# Reshaping a minibinder against the phosphohistidine phosphatase SixA

The surface that this binder covers on SixA, a phosphohistidine phosphatase from Leptonema illini, combines an exposed β-strand near the C-terminus, the short helical tail after it, and one face of a neighbouring helix. The 88-residue minibinder meets it with two helices and a strand of its own. All structures and outcomes here are predictions, and none rests on a binding experiment.

Target sequence: MKLVLMRHAEAVEVPEKGERALTAKGHRDAEKMGRMLRSSGWQWTEVRSSPVLRARQTAEHIAPLLHTQHRIDPLLQPGVTPEQFLGGLDGLVQSSAQLCIFHMPDIAYVASRLLGIESSHLFFSPGSALAVNMASRGGECIQIFQYQPDFIG

Starting binder sequence: SEIEEALFRVFREFLEVADEYAEEGGEPLEIRVFPKSKKPEEPAFYFRIKRKGPSKKTPKTEELRRKLEELAKEMQELLELLEEEKKQ

Mutations are always in the binder. Each variant is compared with the parent sequence, the best design so far, and its mutations carry forward only if it improves on that parent.

## The first helix and the interface margins

Leu15Met/Pro35Met is less likely to bind than the starting design, by the model. In the first helix, Leu15 rests against the target's Ser40, Trp42 and Phe145; methionine keeps Trp42 but trades the others for Ile144. Loop position 35 touches target Phe151 either way, while binder Leu7 and Lys38 lose contacts with the target's tail. Looser packing is a plausible cause, though neither mutation is tested alone.

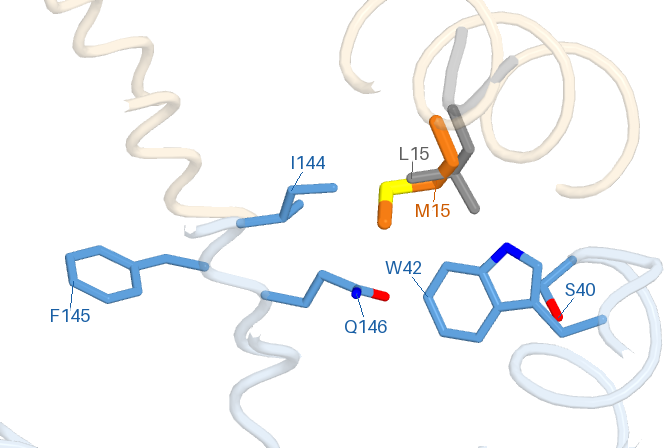
Leu15Met, with the old side chain gray, the new one orange, and target residues including Ser40, Trp42, Ile144 and Phe145 blue. Each close-up shows one of several predicted models, with close polar atoms joined by dashes; the description keeps to bonds found in a majority of the models.

Arg12Phe/Glu23Gln also lowers the modelled likelihood of binding. Arg12 lies along target Ser39, Ser40 and Gly41, whereas phenylalanine leaves Gly41 and reaches Met36 and Trp42. Position 23, farther along the helix, has no stable partner in either form. Binder Asp19 loses its salt bridge to target Lys2, and some nearby packing goes too, so the ring may disturb more than it adds.

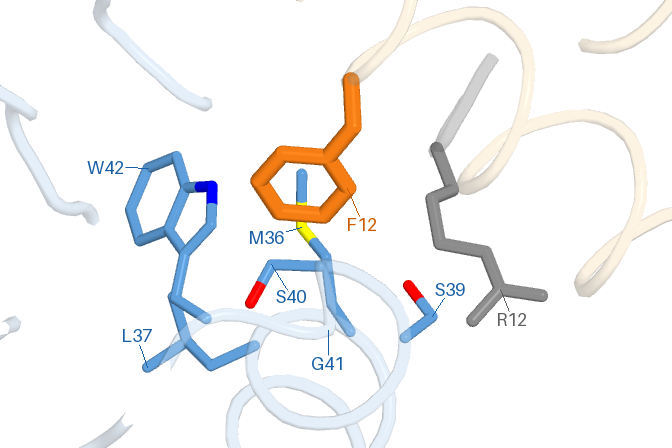
Arg12Phe beside target Met36, Ser39, Ser40, Gly41 and Trp42.

With Glu4Leu/Lys52Glu, the predicted chance of binding hardly moves. Leucine keeps the helix's contact with target Ile152 but cannot form the salt bridge to Arg35, and loop residue 52 shifts from target Glu140 to Gly138. Binder Tyr46 also loses a backbone hydrogen bond. The contacts do not explain why these losses are tolerated.

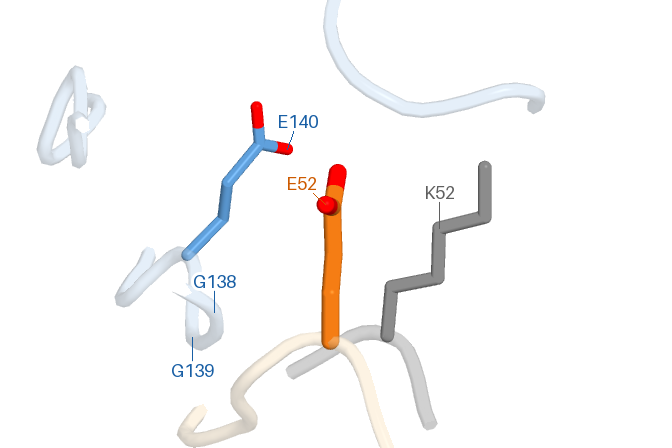
Lys52Glu near target Gly138, Gly139 and Glu140.

Ala22Met is about as likely to bind as the parent sequence, by the model. Alanine only grazes target Ile142 from the first helix, and the longer methionine settles against it. An added hydrophobic contact does not always bring a benefit.

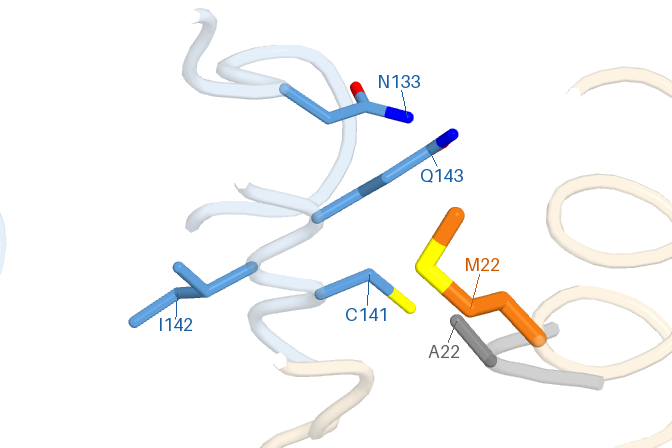
Ala22Met with target Asn133, Cys141, Ile142 and Gln143.

The model makes Asp19Ala/Lys50Arg less likely to bind. Alanine removes the helix's salt bridge to target Lys2 and finds no replacement. On the binder's strand, Lys50 skims target Cys141 and Ile142, while arginine hydrogen-bonds to the backbone of target Leu115. The lost carboxylate is the more obvious suspect, although the pairing leaves this uncertain.

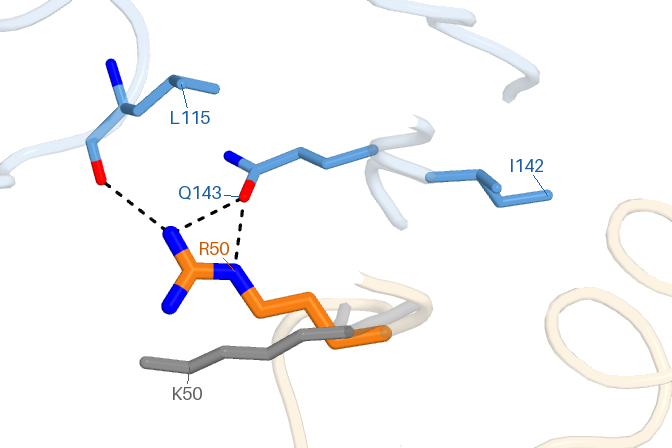
Lys50Arg with target Leu115, Ile142 and Gln143.

Leu15His is more likely to bind, by the model, and becomes the parent sequence. Histidine keeps leucine's contacts with target Trp42 and Phe145, gives up Ser40, and both touches and hydrogen-bonds to Tyr147. A ring with polar nitrogens seems well matched to an aromatic site that offers a hydroxyl. The binder also shifts, bringing its Phe14 and Ala18 onto target Phe145 in place of its Phe11, so the benefit may extend beyond one bond.

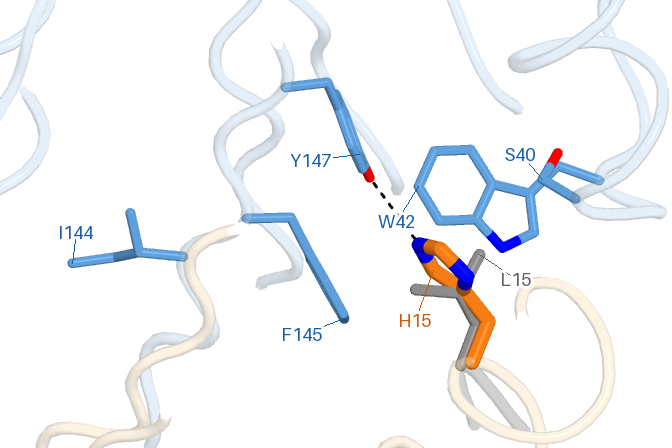
Leu15His among target Ser40, Trp42, Phe145 and Tyr147.

Against this new parent, Arg12Gly/Asp19Thr is predicted to be less likely to bind. Glycine retains little of arginine's contact with target Ser39. Asp19 has a salt bridge to target Lys2 and hydrogen bonds to Asn133 and Gln143, whereas threonine merely brushes Gln143. Glycine and threonine are also poor helix formers, which may add to the cost.

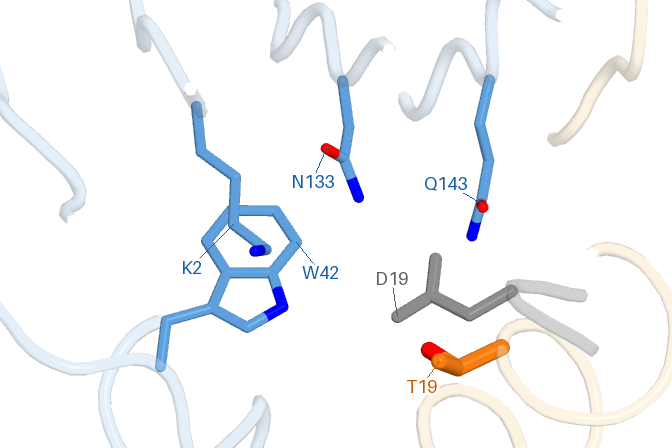
Asp19Thr with target Lys2, Trp42, Asn133 and Gln143.

## The paired strands and their neighbours

Lys52Glu alone leaves the modelled likelihood of binding essentially unchanged. Both residues hydrogen-bond to target Glu140 backbone to backbone, which probably explains why this loop position tolerates a reversed charge.

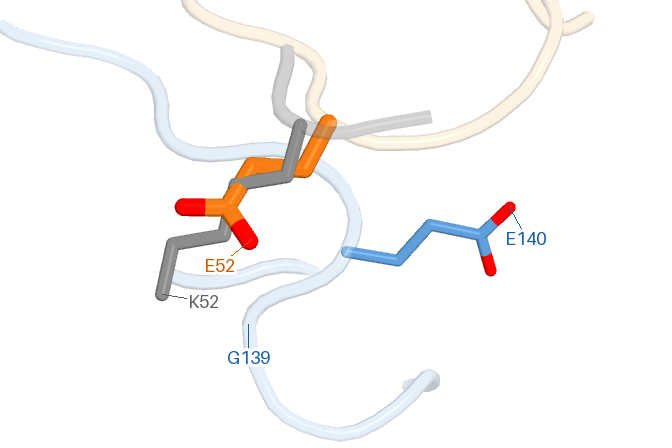
Lys52Glu beside target Gly139 and Glu140.

Lys50Arg/Leu79Met comes out more likely to bind in the model, and both mutations carry forward. Like lysine, Arg50 hydrogen-bonds to the backbones of target Leu115 and Ile142, but its side chain now leans on Leu115 instead of Ile144. In the second helix, methionine takes over leucine's contact with target Phe151. Either could supply the gain. Arginine's presence here does strengthen the suspicion that Asp19Ala caused the earlier setback.

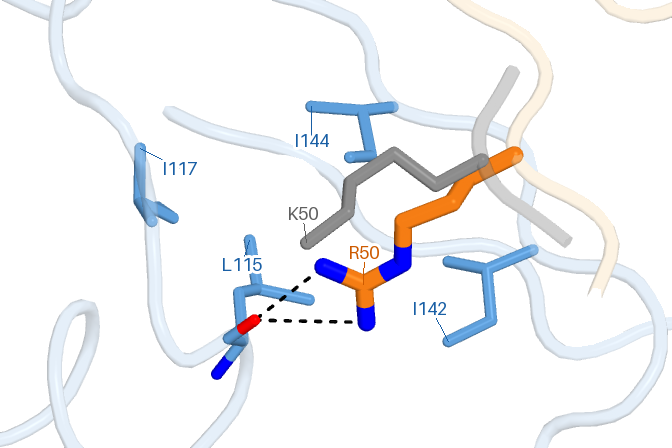
Lys50Arg among target Leu115, Ile117, Ile142 and Ile144.

By the model, Phe47Leu makes binding neither more nor less likely. The smaller strand residue stays against target Phe145 but no longer reaches Gln143, suggesting that a ring is not essential for adequate packing here.

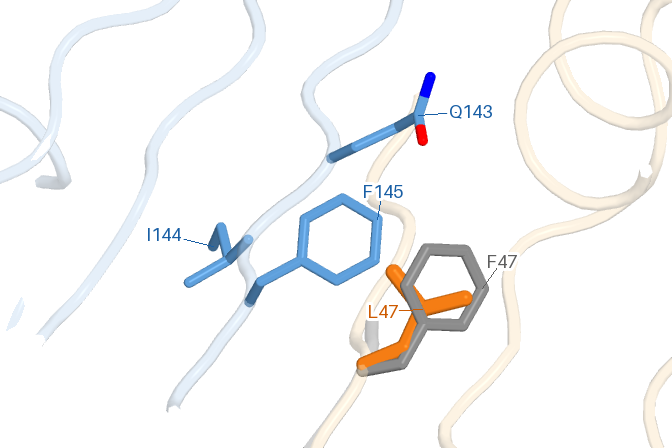
Phe47Leu opposite target Gln143, Ile144 and Phe145.

Glu41Asn/Phe47Tyr raises the predicted likelihood of binding and becomes the parent sequence. Loop position 41 makes no lasting target contact before or after. Tyrosine preserves phenylalanine's packing against target Gln143 and Phe145 and adds a hydrogen bond to Gln143, while binder Ile49, Arg50 and Lys52 gain contacts nearby. The new hydroxyl is an attractive explanation, but a contribution from Asn41 cannot be excluded.

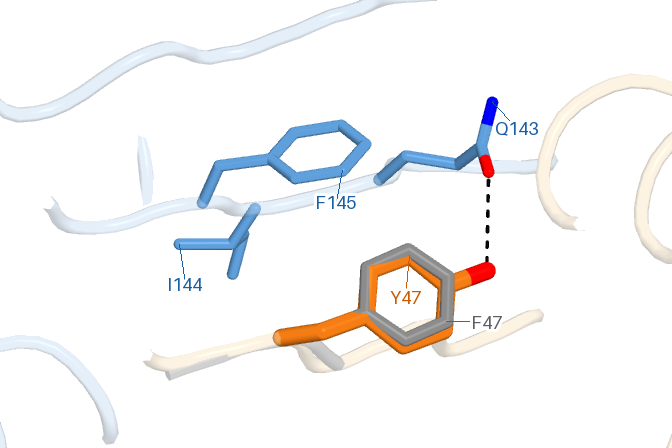
Phe47Tyr opposite target Gln143, Ile144 and Phe145.

Tyr46Glu/Ile49Tyr is less likely to bind, according to the model. Glutamate maintains the strand's backbone bond to target Gln146 but loses the ring's packing there. Tyr49 touches target Cys141, as isoleucine does, but not Gln143. Binder Leu7 and Phe11 also shed contacts while other residues gain some, hinting at a wider rearrangement.

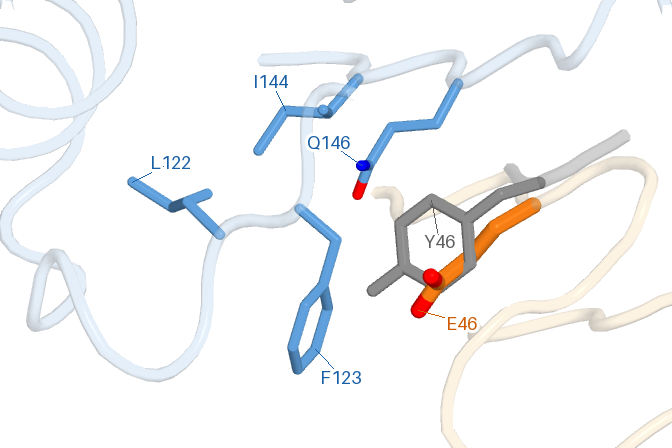
Tyr46Glu near target Leu122, Phe123, Ile144 and Gln146.

## The second helix and the target's tail

For Met79Glu/Leu82Lys, the model finds binding less likely. Met79 and Leu82 cover target Phe151 and Ile152, respectively. Their replacements still touch these residues, and lysine even hydrogen-bonds to the backbone of target Asp150 and Phe151. Charged groups are costly to withdraw from water, and the new bonds probably cannot repay that cost on a hydrophobic patch.

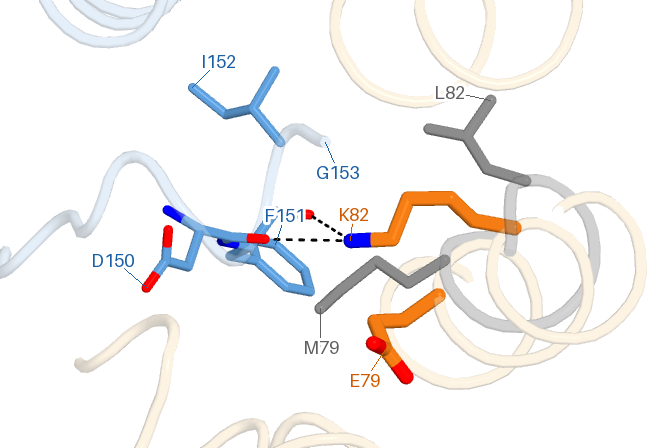
Met79Glu and Leu82Lys against target Asp150, Phe151, Ile152 and Gly153.

## Polar contacts flanking the strand

Asp19Glu is predicted to be about as likely to bind as its parent. In this background aspartate hydrogen-bonds to target Gln143, and the longer glutamate bonds to Asn133 instead. Either acid can apparently find a polar partner, although binder Phe11 loses some packing.

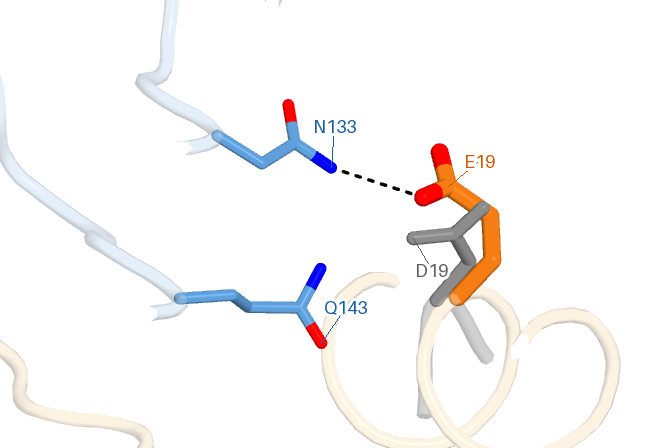
Asp19Glu with target Asn133 and Gln143.

Asp19Glu/Tyr46Glu likewise leaves the modelled chance of binding level. Glu19 again switches to target Asn133, and Glu46 keeps only the backbone bond to target Gln146. Since Tyr46Glu is tolerated here, its earlier poor result probably reflects Ile49Tyr or that particular combination.

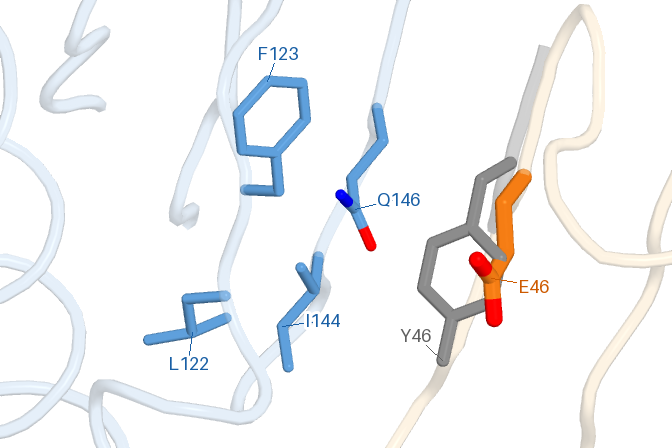
Tyr46Glu alongside target Leu122, Phe123, Ile144 and Gln146.

Arg48Gln makes no clear difference to the likelihood of binding, by the model. Glutamine gives up the salt bridge to target Glu118, but keeps the strand's backbone bond to Ile144 and now rests against that residue. Backbone pairing appears to matter more here than charge.

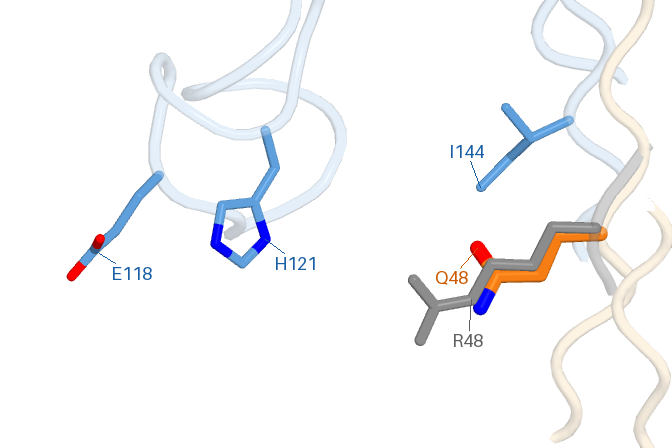
Arg48Gln with target Glu118, His121 and Ile144.

## The whole interface

The best design carries Leu15His/Glu41Asn/Phe47Tyr/Lys50Arg/Leu79Met. By the model, it is far more likely to bind than the starting design, and its interface is predicted with confidence.

Final binder sequence: SEIEEALFRVFREFHEVADEYAEEGGEPLEIRVFPKSKKPNEPAFYYRIRRKGPSKKTPKTEELRRKLEELAKEMQELMELLEEEKKQ

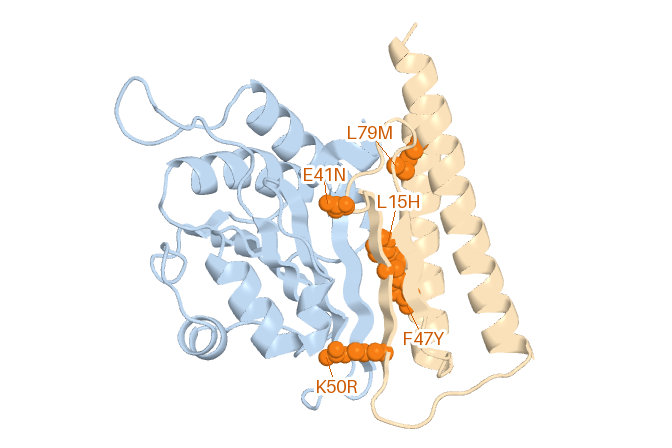
The final complex, with the target pale blue, the binder pale orange and the side chains that differ from the start as orange spheres.

The predictions favor a binder that pairs its strand with the target's, using the backbone at positions 44, 46, 48, 50 and 52 to bond to target Gln148, Gln146, Ile144, Ile142 and Glu140. Binder positions 46, 48 and 52 tolerate other side chains. Tyrosine at 47, bonding to target Gln143, and arginine at 50, reaching target Leu115 and Glu118, are favored, though each arrives with another mutation.

In the first helix, the clearest preference is for histidine at 15, a hydrogen-bonding ring among target Trp42, Phe145 and Tyr147. An acid appears to suit position 19. Hydrophobic binder residues Leu7, Phe8, Phe11, Met79 and Leu82 cover the patch around target Met36, Phe151 and Ile152.

The predictions argue against charges at binder positions 79 and 82, replacing Arg12 with phenylalanine or glycine, removing the acid at 19, and placing methionine at 15 or tyrosine at 49. Each of these cautions comes from a double mutation, so the individual effects remain inferences.